Mutating a nanobody against a DUF5753 domain-containing protein

The target was a DUF5753 domain-containing protein from Pseudomonadota, and the sequence used may represent just one domain of it.

Target sequence: MIGELEAGRERLLSAPASRRLLSLLRQRLQSITRNIYIVRHIPEQYEELYDILVDGTTIVYVELPRDASSTEIVFEKSSVKEYLDAHRRMTKPDRRKLELALELAQQ

Starting nanobody (VHH, 121 residues): QVQLVETGGGSVQAGDSLTLSCAASERISSFRVLGWYRQVPGKEREPVAALWTPWKTTNYADSVEGRFTISRDNAKNTMYLRMSSLKPEDTAVYYCAASRVIRSVGDLDYWGQGTQVTVSS

In silico complex, binder last:
Amino acid sequence: MIGELEAGRERLLSAPASRRLLSLLRQRLQSITRNIYIVRHIPEQYEELYDILVDGTTIVYVELPRDASSTEIVFEKSSVKEYLDAHRRMTKPDRRKLELALELAQQ
Amino acid sequence: QVQLVETGGGSVQAGDSLTLSCAASERISSFRVLGWYRQVPGKEREPVAALWTPWKTTNYADSVEGRFTISRDNAKNTMYLRMSSLKPEDTAVYYCAASRVIRSVGDLDYWGQGTQVTVSS
């Protein structure tokens, strides 16, 4: 699971397929560091859904349409506490992934 | 200014069901958190139910879990609290609330004026 978090970060920061997501994050957050982890990714039929831990303190929720001409982008920020309040019934794997990402973000 | 208006309150007997409605002055789909709260005179307002629209997740107070359901209808621009198996302890003024940004349960940005629910034994 740690390897998955780190590999996902490297794909986000460097892979051509992630370029649209990275550009959106840079635009909305003004700058980003390597302290960034995708903690949840759900591919839907017409869009990609992401929960992203930024700087160990912020969860960014993104809905990114696969159609690049679409204006239906969703971008929302929450604290880790707000995210946990909204996810009281988080599955054990999802909870463990978030906990590991939080530990990595502190290092 | 966002306005939220509760309806559907009233007096019922223990064991009855009641559905509260909350109409919004603007599109309910623009909100990220929808919630219901209640207050007994002399006590603090307490969260009852919340819905986070990005993740479609819900949270309920332990005292109402399994009996109450929060929902919304974007076409009718309304959120709901369906209450079943009502108890005298559910007697309170019920408020709907909403926020355009993600908030923790407890302090949402926009509030209704409240509707009284009274449950007799």

The site on the target combined strand residues (Asp51, Tyr61, Glu76 to Ser78), a helical stretch (Lys81 to Tyr83, Asp85, Ala86) and the following loop (His87 to Arg89). Numbering runs sequentially along each chain, with no antibody scheme applied. All structures here were modelled, and every effect on binding was predicted from those models rather than measured.

Initially, the nanobody's CDR1 met target Glu76, CDR2 reached from Tyr61 across to Arg88, and CDR3 contacted Ser78 and Asp85. Each candidate was built on the best design so far and compared with it, beginning with the starting nanobody.

1. Ile102Tyr, in CDR3, was predicted to weaken binding greatly. The binder's isoleucine had rested against target Ser78, whereas the tyrosine variant could not be placed on the target with confidence. A long aromatic ring may be a poor fit where a compact, branched side chain sat, though no reliable new contacts were available to confirm that.

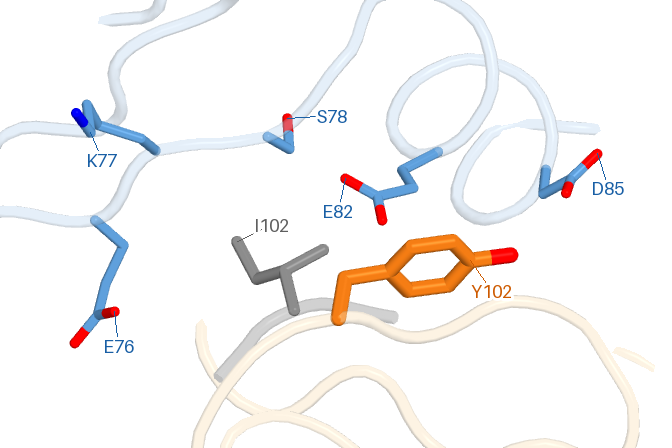
Ile102Tyr overlaid on the earlier pose near target Ser78, Glu82 and Asp85, with the old side chain gray, the new one orange and target residues blue. Dashes in these pictures mark polar contacts in a single prediction; the text goes by what most predictions agree on, which may be fewer bonds.

2. Trp52Arg, in CDR2, underperformed badly in silico. The tryptophan had lain against Asp85 and Ala86 on the target helix, and with arginine the model found no dependable binding arrangement. A positive charge looks attractive beside an aspartate, but the broad, flat indole surface was probably worth more here.

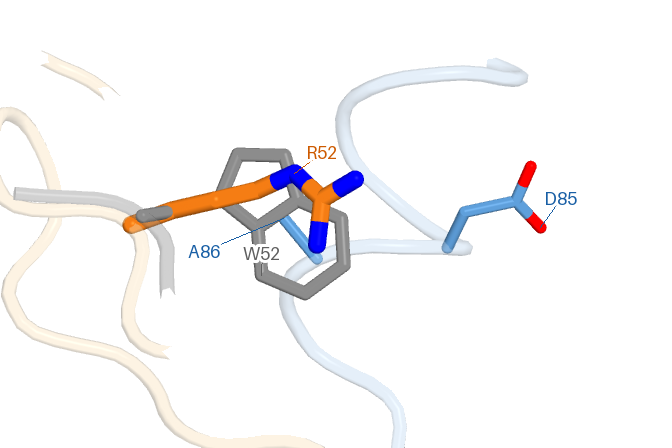
Trp52Arg beside target Asp85 and Ala86.

3. With Arg103Pro in CDR3, predicted binding fell sharply. The arginine had only grazed target Glu82, yet the variant's position on the target became uncertain. So small a contact does not explain the loss. Proline restricts the backbone and might have distorted the loop.

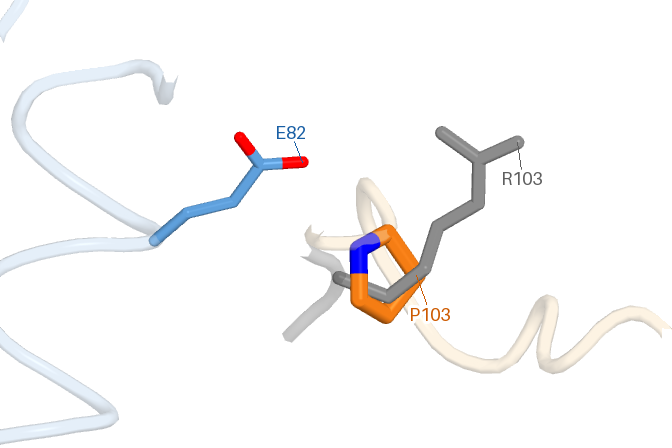
Arg103Pro overlaid on the earlier pose, with target Glu82.

4. Arg103Tyr also underperformed by a wide margin in silico and yielded no trustworthy complex. Tyrosine lacks proline's backbone restriction, so that alone could not account for both results. Both mutations removed a positive charge near target Glu82, which suggests a role for the arginine in electrostatics or in supporting the loop.

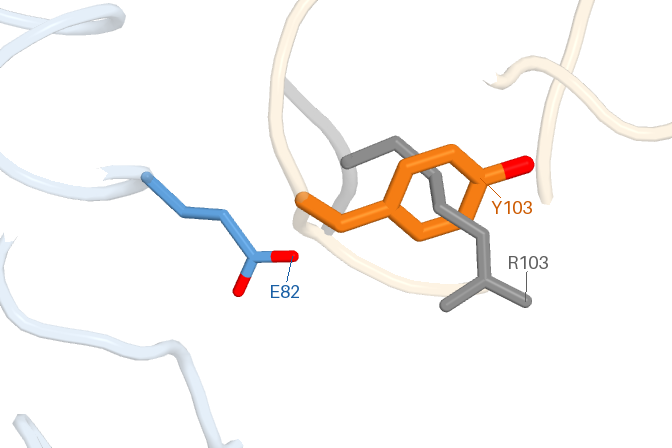
Arg103Tyr overlaid on the earlier pose, with target Glu82.

5. Ile102Arg + Ser104Asp was predicted to weaken binding severely. Binder Ile102 had touched target Ser78 and Ser104 had hydrogen-bonded to Asp85, but the double mutant had no reliable docked position. It replaced a hydrophobic side chain with a charged one and introduced an acid near acidic target residues. Either could have hurt, and this candidate could not separate them.

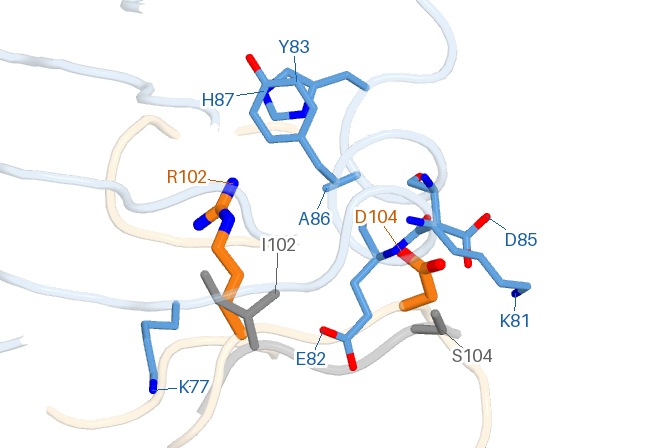
Ile102Arg + Ser104Asp overlaid on the earlier pose, with target residues including Lys81, Glu82 and Asp85.

6. Trp52Tyr underperformed in silico, plainly though less drastically than arginine at the same position. Tyrosine still lay against target Asp85 and Ala86, just as tryptophan had. An aromatic ring therefore seemed enough to preserve the arrangement, while the larger indole probably covered this part of the helix better.

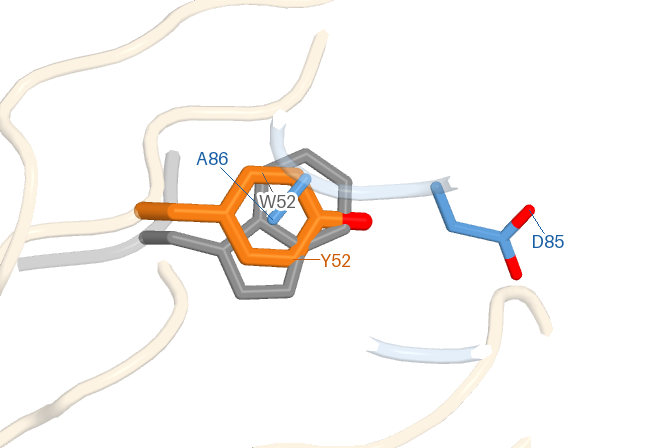
Trp52Tyr against target Asp85 and Ala86.

7. Pro54Leu + Trp55Tyr, both in CDR2, left predicted binding about unchanged. Leucine lost the backbone hydrogen bond from position 54 to target Tyr61, but still touched that residue and reached Val74 and Glu76. Tyrosine kept the tryptophan's contacts with Tyr61, Tyr83, Ala86 and His87 while losing its hydrogen bond to Asp51. Elsewhere, binder Ser104 gained a hydrogen bond to Lys81. Gains and losses may have cancelled, and the pair was not kept.

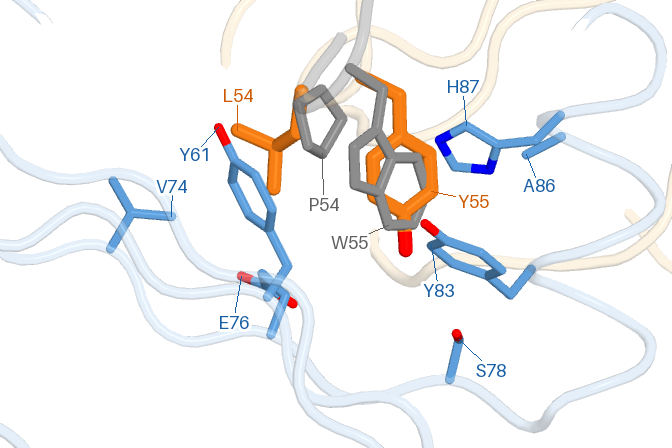
Pro54Leu + Trp55Tyr among target Tyr61, Val74, Glu76, Tyr83, Ala86 and His87.

8. Ser104Asp on its own was predicted to weaken binding. The serine's hydrogen bond to target Asp85 disappeared, and the aspartate merely brushed Glu82. A hydroxyl can donate a hydrogen bond to a carboxylate, whereas another carboxylate would tend to be repelled. The drop was smaller than in candidate 5, implying that Ile102Arg had added to the damage there.

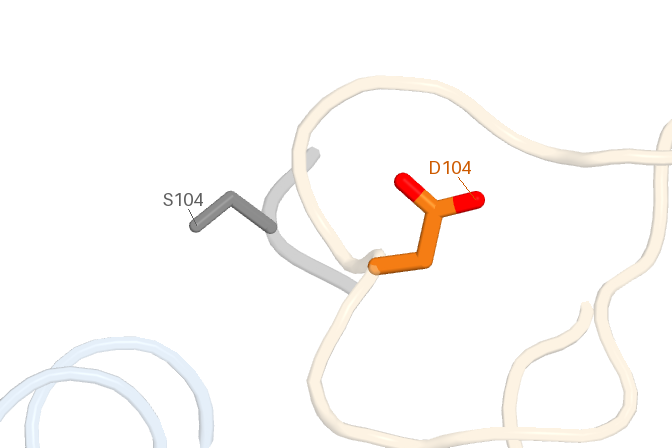
Ser104Asp with the old binder overlaid on the new pose, and no target residue near enough to be drawn.

9. Arg32Asn, in CDR1, outperformed the starting nanobody in silico. Arginine had formed a salt bridge with target Glu76, and asparagine replaced it with a hydrogen bond while staying in close contact. Exposed salt bridges often contribute little, and a shorter side chain has less flexibility to lose on binding, which may explain the gain. This became the best design so far.

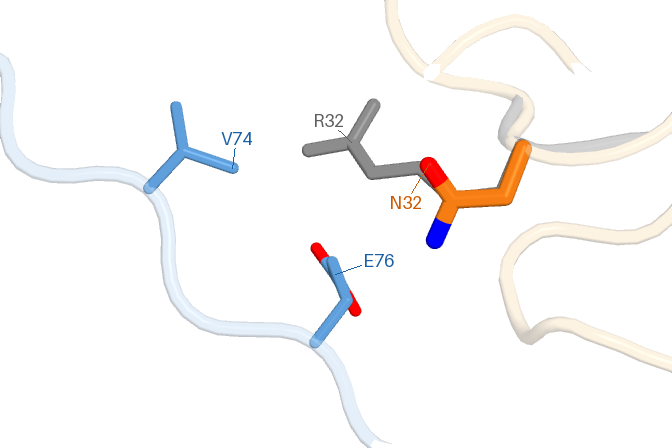
Arg32Asn beside target Val74 and Glu76.

10. Pro54Val, added to the Asn32 design, made no appreciable difference to predicted binding. Like proline, valine sat against target Tyr61 and kept the backbone hydrogen bond to it. One small nonpolar side chain apparently substituted for another, and proline stayed in the best design so far.

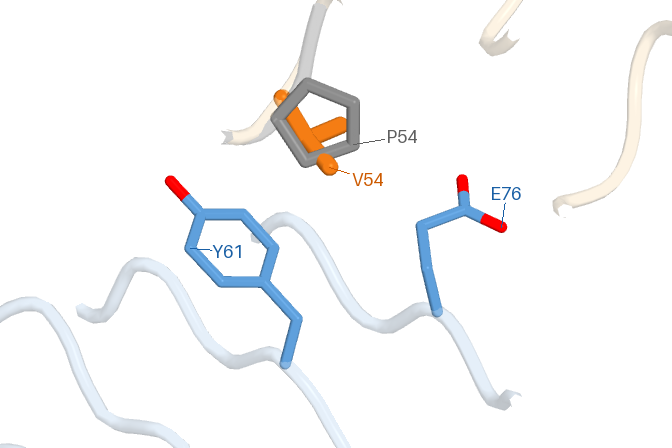
Pro54Val near target Tyr61 and Glu76.

11. Ile102Leu + Arg103Lys underperformed heavily in silico. Leucine retained the contact with target Ser78 and added Glu76, while lysine skimmed Glu82 much as arginine had. These contacts did not explain the result. Two chemically conservative mutations may have altered the shape of CDR3, but their separate effects were unresolved.

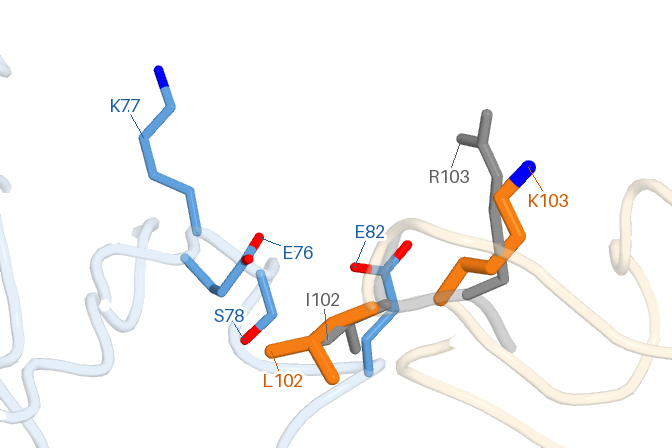
Ile102Leu + Arg103Lys near target Glu76, Lys77, Ser78 and Glu82.

12. For Asn32Tyr + Trp52Arg, the prediction was much weaker binding. The pair removed the asparagine that hydrogen-bonded to target Glu76 and the indole covering Asp85 and Ala86, and no credible complex emerged. Trp52Arg had been very damaging alone in candidate 2, so little could be concluded about tyrosine at position 32.

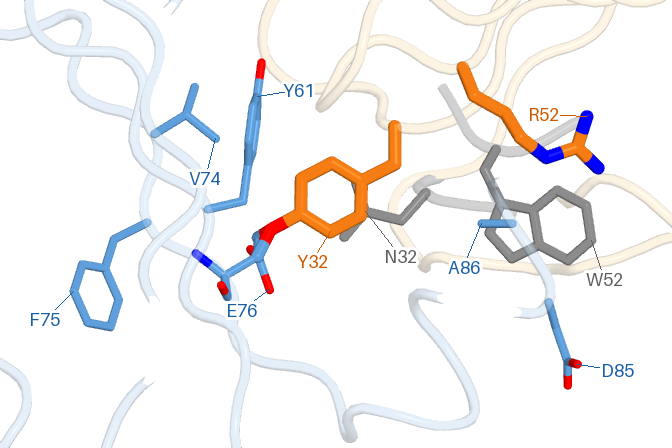
Asn32Tyr + Trp52Arg with target residues including Tyr61, Glu76, Asp85 and Ala86.

13. Ile102Tyr, this time on the Asn32 design, was again predicted to weaken binding greatly. Here the contacts could be read: tyrosine left target Ser78 for Glu82 and Asp85, hydrogen-bonding to the latter, and binder Asn59 gained a hydrogen bond to the Asp85 backbone. However, Asn32 no longer fitted closely against Glu76, and Pro54 lost its backbone hydrogen bond to Tyr61. The new helix contacts seemed to come at the expense of the hold on the strands.

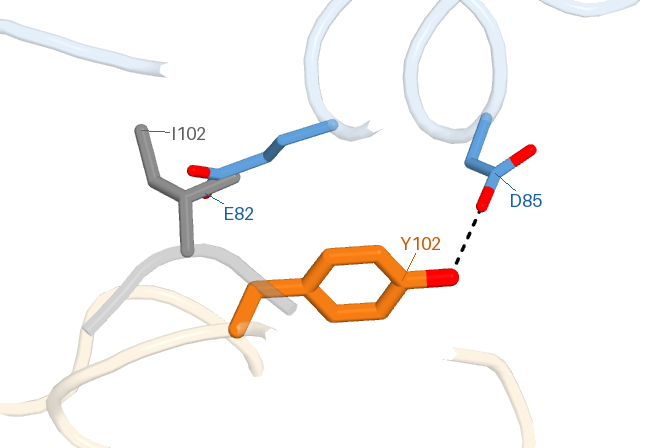
Ile102Tyr with the old binder overlaid on the new pose, beside target Glu82 and Asp85.

14. Val33Thr + Val105Ala, in CDR1 and CDR3 respectively, was predicted to strengthen binding. Neither valine had made a lasting contact with the target, nor did the new threonine, but Ala105 formed a backbone hydrogen bond to Asp85. Binder Ser104 lost its hydrogen bond to Asp85, while Asn59 gained one and framework Asp62 formed a salt bridge with target Arg88. The smaller alanine may have let the backbone approach the helix, although neither mutation was tested alone. Both were carried forward.

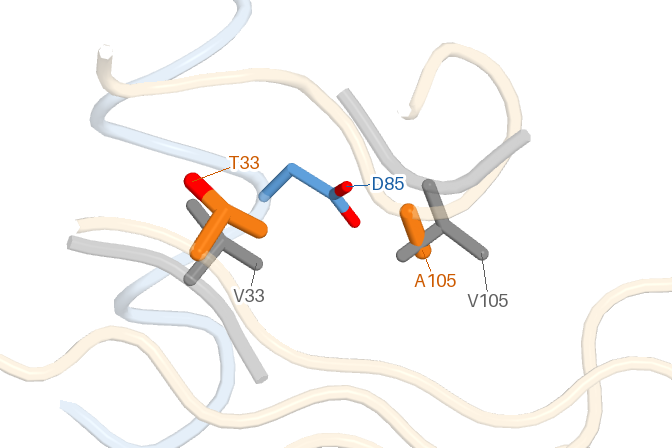
Val33Thr + Val105Ala, with target Asp85.

15. Trp52Phe + Ile102Asn fell far behind the best design so far in silico. The original residues had contacted target Asp85 and Ala86, and Ser78, respectively, and the variant could not be docked convincingly. A smaller ring at 52 and a polar side chain at 102 both fitted earlier patterns of loss, so neither could be singled out.

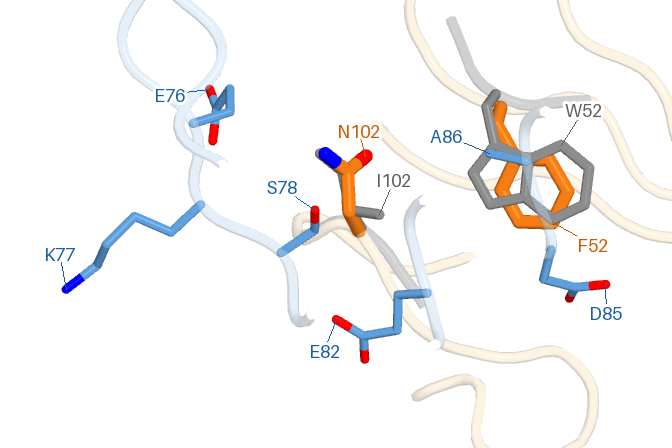
Trp52Phe + Ile102Asn overlaid on the earlier pose, with target residues including Ser78, Asp85 and Ala86.

16. Ile102Leu alone was predicted to weaken binding by a large margin. Leucine touched target Ser78 just as isoleucine had, so the contacts offered no explanation. The two are isomers, which points to shape: isoleucine branches next to the backbone and may hold CDR3 in a suitable conformation. This mutation could also have accounted for the result of candidate 11.

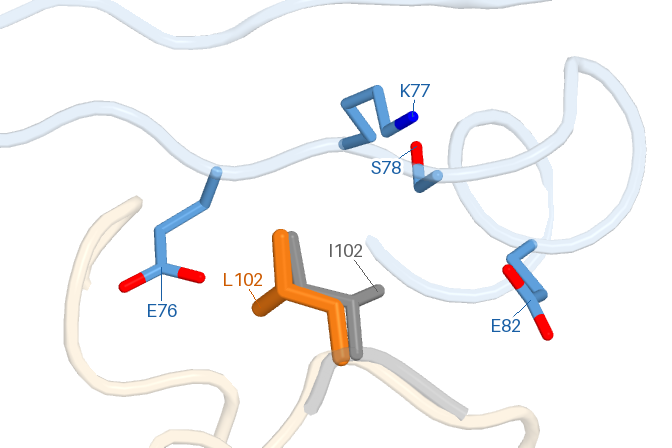
Ile102Leu near target Glu76, Lys77, Ser78 and Glu82.

17. Pro54Val, now on the design carrying Asn32, Thr33 and Ala105, outperformed it in silico and was kept. Valine again preserved proline's contact and backbone hydrogen bond with target Tyr61, and binder Asn59 gained a hydrogen bond to the Asp85 backbone. Releasing the proline ring may have let CDR2 settle differently. Because the same mutation was neutral in candidate 10, its benefit appeared to depend on the surrounding sequence.

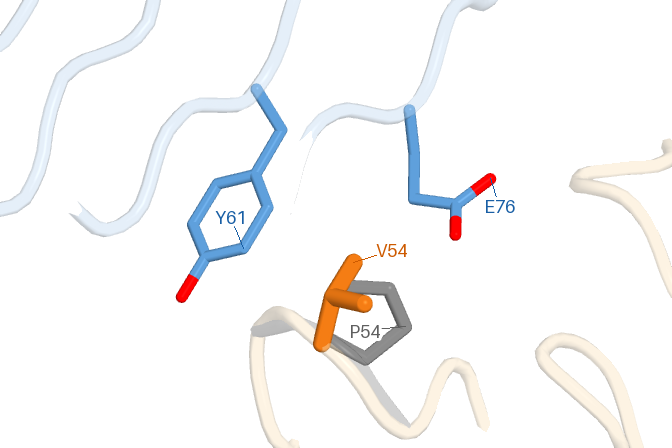
Pro54Val beside target Tyr61 and Glu76.

The best design overall was candidate 17, carrying Arg32Asn + Val33Thr + Pro54Val + Val105Ala. It far outperformed the starting nanobody in silico, and its interface was modelled with confidence.

Final sequence: QVQLVETGGGSVQAGDSLTLSCAASERISSFNTLGWYRQVPGKEREPVAALWTVWKTTNYADSVEGRFTISRDNAKNTMYLRMSSLKPEDTAVYYCAASRVIRSAGDLDYWGQGTQVTVSS

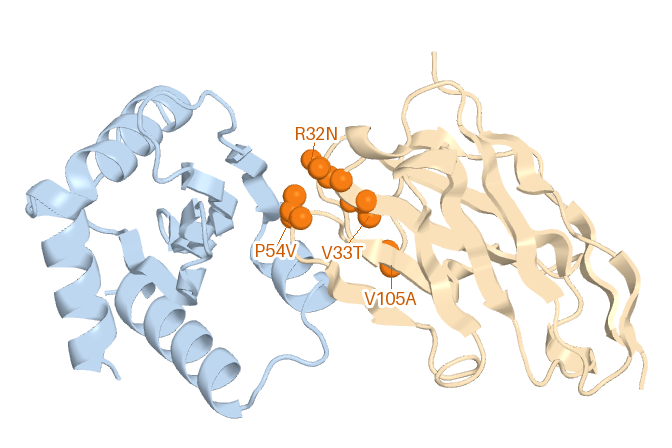
The whole final complex, with the target pale blue, the binder pale orange and side chains that differ from the start as orange spheres.

For this target, the predictions favored an aromatic core in the binder's CDR2. Trp52 covered target Asp85 and Ala86, where tyrosine did worse and arginine far worse. Trp55 lay against Tyr61, Tyr83, Ala86 and His87 and hydrogen-bonded to Asp51, with tyrosine tolerated in the one pairing tried. Position 54 suited a small nonpolar residue beside Tyr61, with valine preferred in the final background.

Around that core, the models favored compact polar partners: binder Asn32 for target Glu76, Thr57 for the Ala86 backbone, and Asn59 for Asp85 and Arg88. Ala105, introduced together with Thr33, offered its backbone to Asp85. In the final model, framework Asp62 and Glu65 formed salt bridges with target Arg88 and Arg89, though neither was tested by mutation.

In CDR3, the predictions favored keeping Ile102 against target Ser78 and Arg103 near Glu82, since every candidate that changed either did far worse. They argued against an acid at 104 near the target's acidic helix residues, against giving up the indole at 52, and against treating even leucine as a safe substitute for Ile102.